Designing a nanobody against ribosomal RNA small subunit methyltransferase E

A hydrophobic valine sits in an otherwise polar loop of the target, ribosomal RNA small subunit methyltransferase E from Alphaproteobacteria. This loop and its neighbors form the site addressed here by a nanobody, a single antibody domain with three binding loops, CDR1 to CDR3. Nothing that follows is measured: every structure and every effect on binding is predicted.

Target sequence: MSYKNIPRLYINKALKSDLEILLEVKDTHYLRNVLRLKDKNILRVFNGVDGEWEALILDRFCKKIKCVKKNKEQSFTEGPCLYFSLIKGHNLRWLLEKATELGVKELQPIITDRVNIRSFNYQKAVTHLKESSQVSERLDLPKLYQLKTLKEALLELKNKSQKAIFCNESRNDVYLSNYLTNNFSKKISFIVGPEGGFSDKEIKFIKAQPNIQSVKIHDRILRAETAVVLIISIYKNFLITESKVN

Starting binder: QVQLQESGGGLVQAGGSLRLSCAASGRTFDRLDMGWFRQAPGKEREFVTAIYGITDYPNYADSVKGRFTISRDNAKNTAYLQMNSLKPEDTAVYYCAGGLGGIEELEEGFAYWGQGTQVTVSS

In silico complex, binder last:
Amino acid sequence: MSYKNIPRLYINKALKSDLEILLEVKDTHYLRNVLRLKDKNILRVFNGVDGEWEALILDRFCKKIKCVKKNKEQSFTEGPCLYFSLIKGHNLRWLLEKATELGVKELQPIITDRVNIRSFNYQKAVTHLKESSQVSERLDLPKLYQLKTLKEALLELKNKSQKAIFCNESRNDVYLSNYLTNNFSKKISFIVGPEGGFSDKEIKFIKAQPNIQSVKIHDRILRAETAVVLIISIYKNFLITESKVN
Amino acid sequence: QVQLQESGGGLVQAGGSLRLSCAASGRTFDRLDMGWFRQAPGKEREFVTAIYGITDYPNYADSVKGRFTISRDNAKNTAYLQMNSLKPEDTAVYYCAGGLGGIEELEEGFAYWGQGTQVTVSS
């Protein structure tokens, strides 16, 4: 089996040569029942800071593994920061998983006027980020910040002098891809609203910020989670092609 | 391998101040969440504060808000805990911890630990 086809597991423990690790019940279940592995099978393990390691399963119930050798040095995903309004739980899981797979760097949940959900389960969200990172070639997790109001988030962007792109459905805005052709930067943030959109008060407030550029992303009205996929995909294509030009 | 070493503990009068340091080895310091936990005699280890990753955003347990300040210096691979207005109930062994971008306040979110430094606050 080629190295890239070997299954991957995120482990929240230090990784070093010859270290034996006793797995948590959920990870044992994942290896046995989802991946259908057993003793003498190998997997790739990573923890976001120690690189990617080959590990040997030591028993038929997948309770213990042994780190054998490091095959990749640690790297960190280049990608955008995504400010997203809370959405319904199933759709939030999908958004987080796809953003992670597509290479988002940082995730900032925000509360906006028209959200239906006003609380955020940080622990559940982190679990979704880990699961999505395991099934991709990603060596790190996206950073997932504590929930903020829109006002707090915009003040923070202003204080850090960071550019942000407001993904709004105004017909007078340029398309995102046209904007990025002349204005691409590795330090861009994106702001996406809930399915009900931003309120008029919120739109006025956002557009008054000098560091925020309003764009449109599609000729159809998109669900929030679909908009996120499109935005990250467009940005990553610019990032990838810019890196290869030189 | 990330290794953590605390310093700056000691004996102080109630109302006094101490500054703890946590020196980290390795070249991934700026990607770690840096946290402080404490364990008083006969009690379970509890979260005190953390400063998260690239953003340097701090989080504090309610019992220390306004009195303790966490900071980090990525150039020196060092995290700091400034403790002011110390109370006898702050007496504990203080542990520095390095997080892997997981659960913010739980011990399970921190993979690297120092050996601890004693802080004793006399009344």

Both chains are numbered sequentially, without an antibody numbering scheme. In the starting model, the binder's Leu32, Leu100 and Tyr112 gather around that valine, the target's Val49, while the binder's Asp33 forms a salt bridge with target Lys143. Each round modifies the best design so far, called the parent, and is judged against it.

1. With Asp56→Gly in CDR2, the binder is predicted to hold the target less firmly. Asp56 makes no lasting contact with the target, yet the glycine variant cannot be docked with confidence, so contacts do not explain the loss. Glycine frees the backbone and may loosen the loop. The parent is retained.

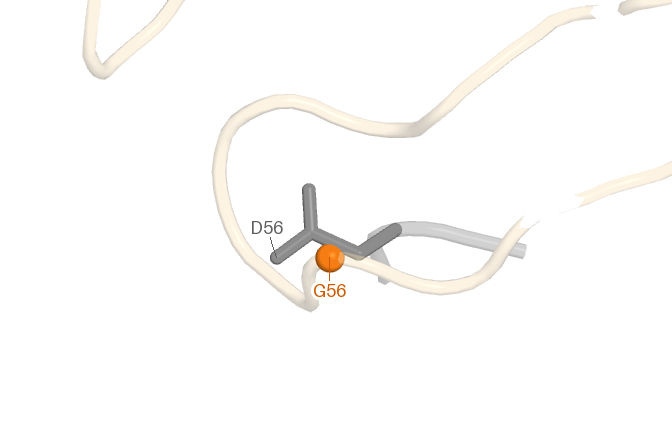
Binder Asp56→Gly, with no target residue near enough to draw; in the close-ups, old side chains are gray, new ones orange and target residues blue. In every panel, a dashed line is a polar contact in that particular model; the text counts only contacts that most of the models share.

2. Following Leu100→Val in CDR3, predicted binding is greatly enhanced. Leucine lies against the target's Asn12, Asn47 and Val49, and its backbone hydrogen-bonds to Tyr10. Valine keeps these interactions and adds target Lys13. The binder also shifts: the backbones of its Asp30 and Gly53 bond to target Lys143, and its Ile54 meets target Leu141, although its Thr55 leaves target Tyr145. The shorter side chain probably lets the whole binder seat better. This variant becomes the parent.

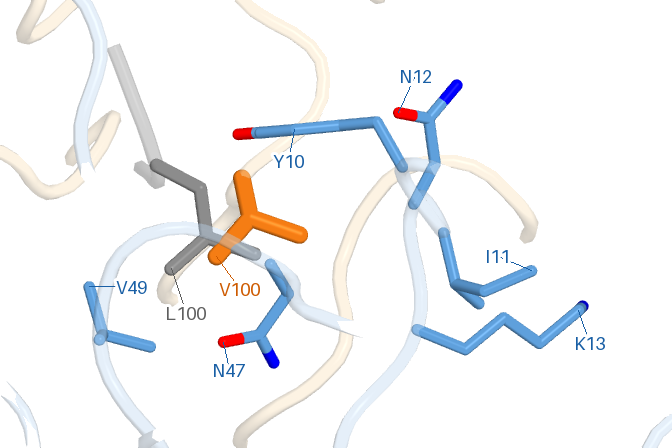
Binder Leu100→Val among target Tyr10, Asn12, Lys13, Asn47 and Val49.

3. Combining Leu32→His in CDR1 with Tyr57→Glu in CDR2 strongly disfavors binding in the model. In the parent, Leu32 rests on target Val49 and Tyr57 on target Gln146; the variant has no reliable placement. Histidine is a more polar partner for valine, and glutamate trades a broad ring for a charge. Either could be responsible, and both are discarded.

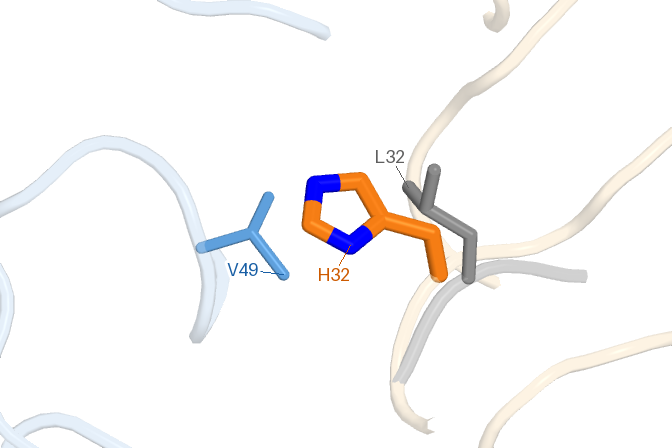
Binder Leu32→His beside target Val49.

4. With Gly101→Leu in CDR3, the binder is expected to hold the target far less firmly. The glycine backbone hydrogen-bonds to target Lys130, whereas the leucine variant finds no convincing pose. A backbone this close to the target may leave no room for a side chain, or the loop may need a bend that only glycine makes easily. Gly101 stays.

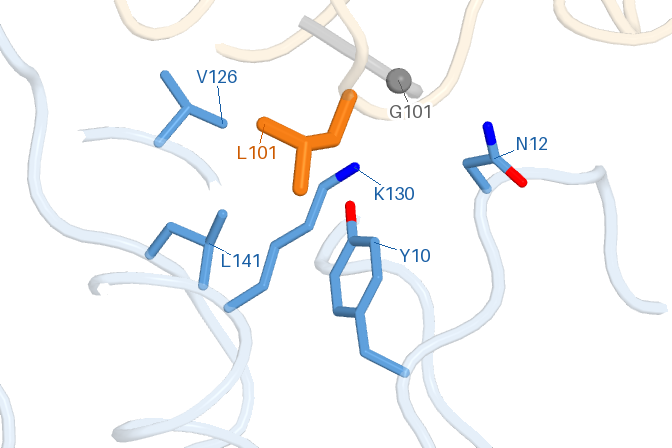
Binder Gly101→Leu near target Tyr10, Asn12, Val126, Lys130 and Leu141.

5. Following Val100→Phe, computed binding is sharply reduced. Like valine, phenylalanine touches the target's Asn12, Lys13, Asn47 and Val49, but the backbone hydrogen bond to Tyr10 disappears. The ring seems to hold the main chain away from its partner without gaining anything in return. Valine is retained.

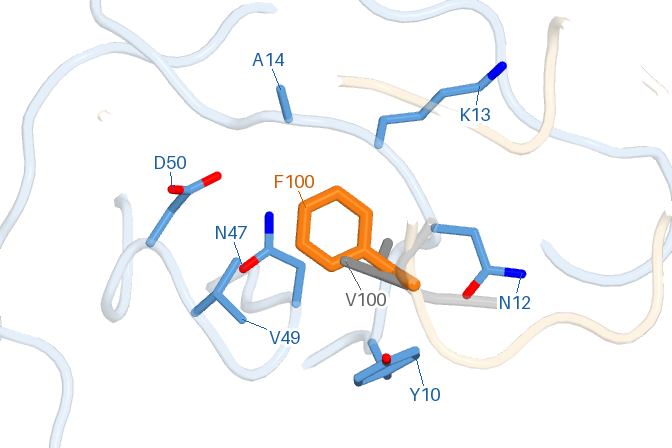
Binder Val100→Phe with target Tyr10, Asn12, Lys13, Asn47 and Val49.

6. Gly109→Tyr in CDR3 has an essentially neutral influence on predicted binding. Glycine has no persistent partner here, while tyrosine reaches the target's Asn12 and Glu24 and hydrogen-bonds to the latter. New contacts need not bring a net gain, perhaps because an exposed hydrogen bond merely replaces one made with water. The parent is unchanged.

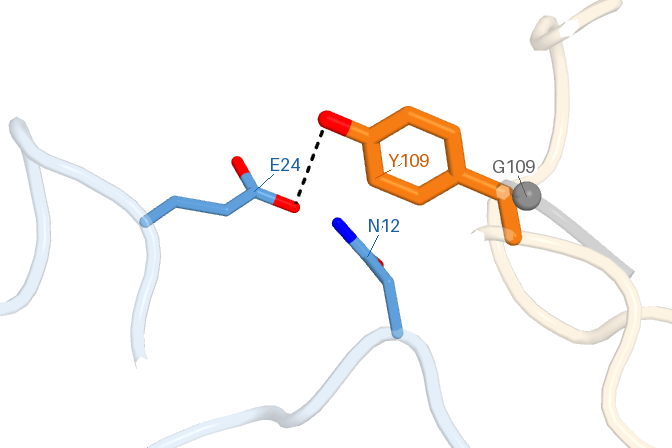
Binder Gly109→Tyr with target Asn12 and Glu24.

7. With Val100→Ile, the modelled binder holds the target much less firmly. Isoleucine keeps valine's packing partners but loses the backbone bond to target Tyr10, and the binder's Tyr112 parts from target Val49. Isoleucine branches at the same carbon as valine, so branching alone is not enough. Leucine, phenylalanine and isoleucine are all larger than valine and all fare much worse, which suggests a tight limit on size. Valine again stays.

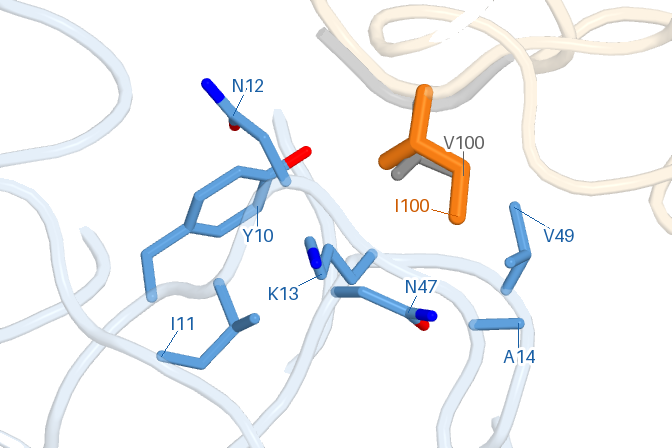
Binder Val100→Ile with target Tyr10, Asn12, Lys13, Asn47 and Val49.

8. Following Ala111→Met in CDR3, predicted binding is enhanced. Alanine touches the target's Lys13 and Ala14; methionine lies along Asn12, Lys13 and Asn47, where its long, flexible chain plausibly covers more surface. The pose adjusts as well. Target Lys143 exchanges its bonds to the backbones of binder Asp30 and Gly53 for one to that of Arg31, and gains packing from binder Asp33. Arg31 loses its salt bridge to target Asp140 and approaches the like-charged target Lys105. Despite these costs, the variant becomes the parent.

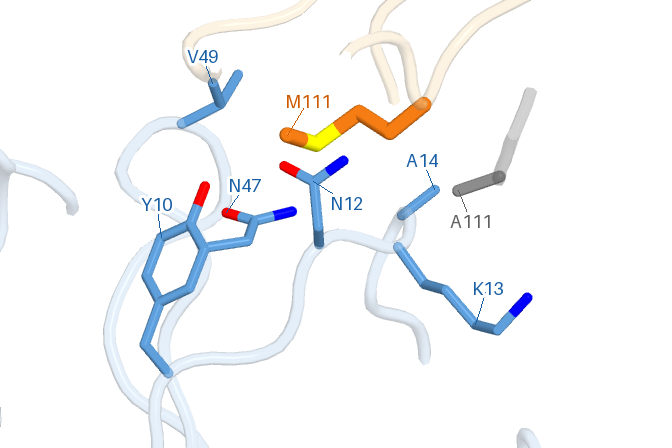
Binder Ala111→Met with target Asn12, Lys13, Ala14 and Asn47.

9. Ile54→His in CDR2 strongly disfavors binding in the prediction. Isoleucine nestles against the target's Lys105, Glu106 and Lys143, and with histidine no dependable complex emerges. Although these target residues end in charges, their stems are hydrocarbon, which may suit an aliphatic partner better than a polar ring. Ile54 is kept.

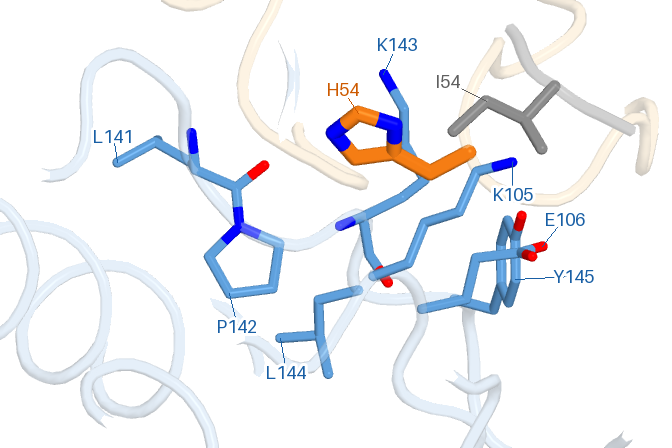
Binder Ile54→His, with the variant laid onto the parent's pose, near target Lys105, Glu106 and Lys143.

10. With Thr28→Tyr in CDR1 and Asn59→His in CDR2, the binder is predicted to hold the target more firmly. Thr28 contacts the target's Val49 and Phe76, whereas Tyr28 contacts Gln74 and Phe76, giving the latter an aromatic neighbor. Asn59 only grazes target Gln146, but His59 packs against it and forms a hydrogen bond. Elsewhere, binder Glu105 reaches target Val126, and the backbone of binder Phe110 bonds to target Asn12. The gain cannot be assigned to either substitution alone, and both pass into the new parent.

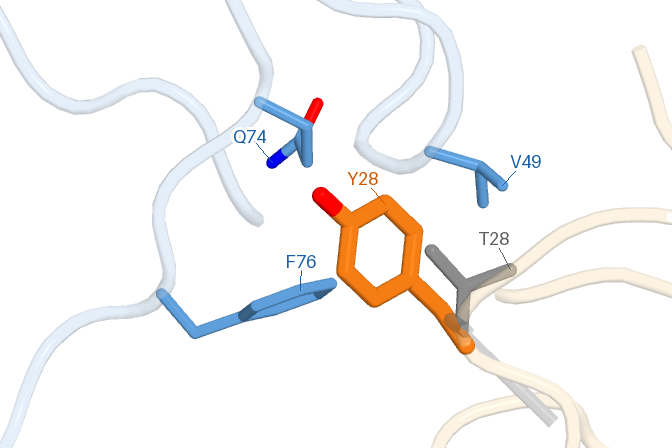
Binder Thr28→Tyr with target Val49, Gln74 and Phe76.

11. Following Ile103→Tyr in CDR3, modelled binding is reduced. Isoleucine has no stable target contact, and tyrosine merely brushes the target's Tyr122 and Gln146. Binder Val100 gains target Gly48, but the binder's Leu32, Glu105 and Phe110 lose their respective contacts with Val49, Val126 and Asn12. The ring may disturb the loop more than its glancing contacts can repay. The parent is retained.

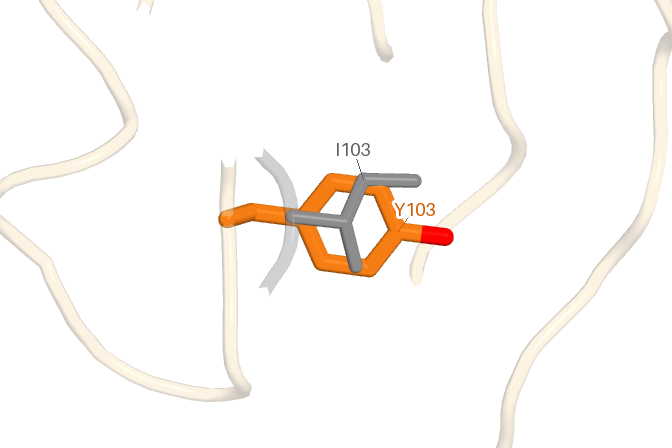
Binder Ile103→Tyr, with no target residue within drawing range.

12. Phe110→Trp in CDR3 is computed to disfavor binding strongly. Phenylalanine engages target Asn12 through a backbone hydrogen bond, while tryptophan makes no consistent target contact. In CDR1, Leu32 leaves target Val49, and Arg31 loses its backbone bond to target Lys143 as it moves away from target Lys105. Such distant effects suggest that the phenyl ring supports the binder's own loops in a space too small for tryptophan. Phe110 stays.

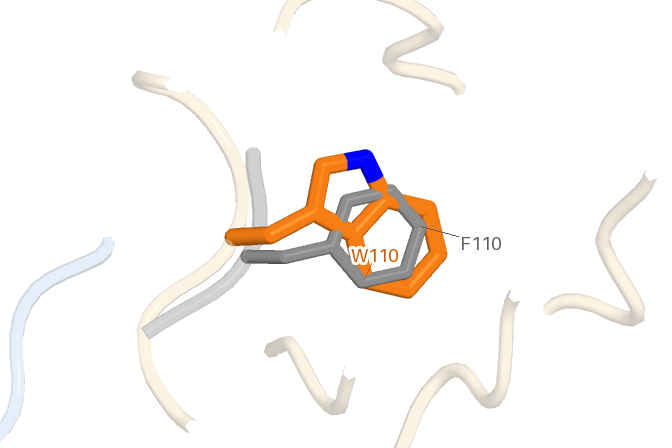
Binder Phe110→Trp, with the parent laid onto the new pose and no target residue near enough to draw.

13. With Tyr112→Val in CDR3, the binder is expected to hold the target less firmly. Tyrosine covers the target's Ala14, Val49 and Asp50 and hydrogen-bonds to Asn47 and Asp50. Valine, shorter and lacking a hydroxyl, maintains none of this. The binder shifts, bringing its Tyr28 onto target Val49, restoring the salt bridge from its Arg31 to target Asp140 and rearranging its contacts with target Lys143, apparently without making up the loss. Tyrosine is kept.

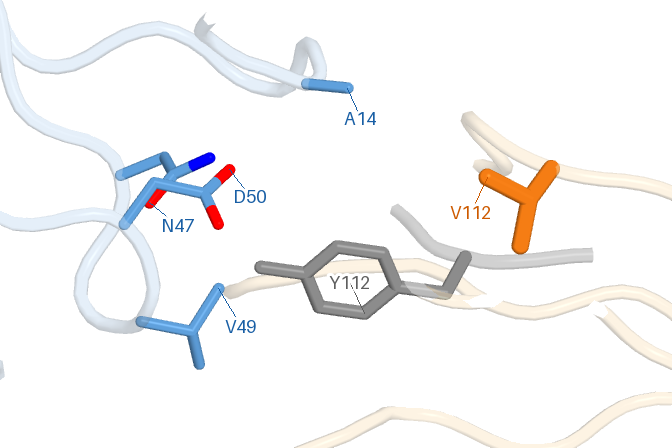
Binder Tyr112→Val with target Ala14, Asn47, Val49 and Asp50.

14. Following Arg27→Gly in CDR1, predicted binding is essentially unaltered. Arginine only skims target Glu73, and glycine has no regular partner. The binder's Gln1 gains a hydrogen bond to the backbone of target Leu15, while its Phe110 loses the bond to target Asn12. The arginine appears to contribute little, but removing it brings no clear advantage, so the parent stands.

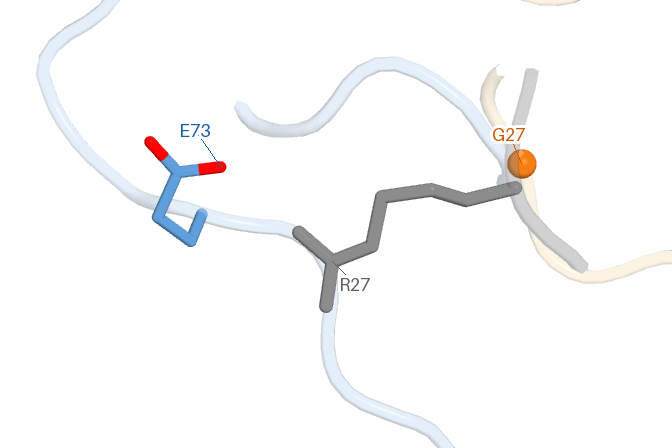
Binder Arg27→Gly beside target Glu73.

The best design is the parent established in round 10, carrying Thr28→Tyr, Asn59→His, Leu100→Val and Ala111→Met. It is predicted to bind far better than the starting nanobody, and its interface is modelled with confidence.

Final binder: QVQLQESGGGLVQAGGSLRLSCAASGRYFDRLDMGWFRQAPGKEREFVTAIYGITDYPHYADSVKGRFTISRDNAKNTAYLQMNSLKPEDTAVYYCAGGVGGIEELEEGFMYWGQGTQVTVSS

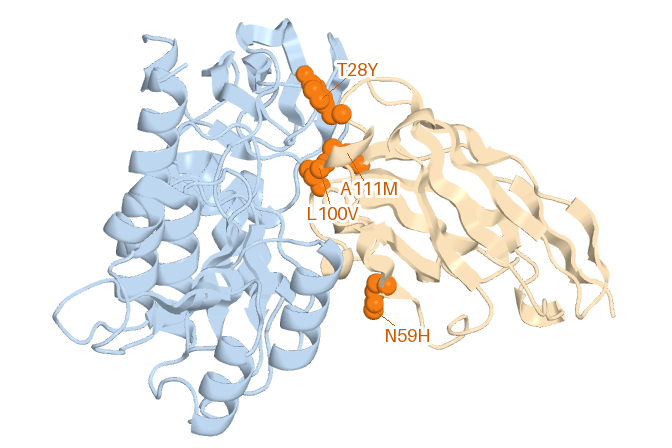
The final complex, with the target pale blue, the binder pale orange and the side chains that differ from the start as orange spheres.

The predictions favor a close fit around the target's Val49 and the neighboring loop from Asn12 to Ala14. On the binder, this means a small hydrophobic valine at 100, a flexible methionine at 111 and a tyrosine at 112 that both packs and hydrogen-bonds to target Asn47 and Asp50. Binder Leu32 completes the patch, although it is never varied alone.

Around target Lys143, the preferred model places aliphatic Ile54 against the side-chain stems and Asp33 opposite the charge. Binder Tyr28 on target Phe76 and His59 on target Gln146 are favored as a pair. Positions 27 and 109 tolerate the substitutions tried, with no clear gain.

The predictions argue against side chains larger than valine at 100, leucine in place of Gly101, histidine at 54 and shortening Tyr112 to valine. They also favor keeping Asp56, Ile103 and Phe110, whose side chains make little direct contact with the target but may hold the binding loops in shape.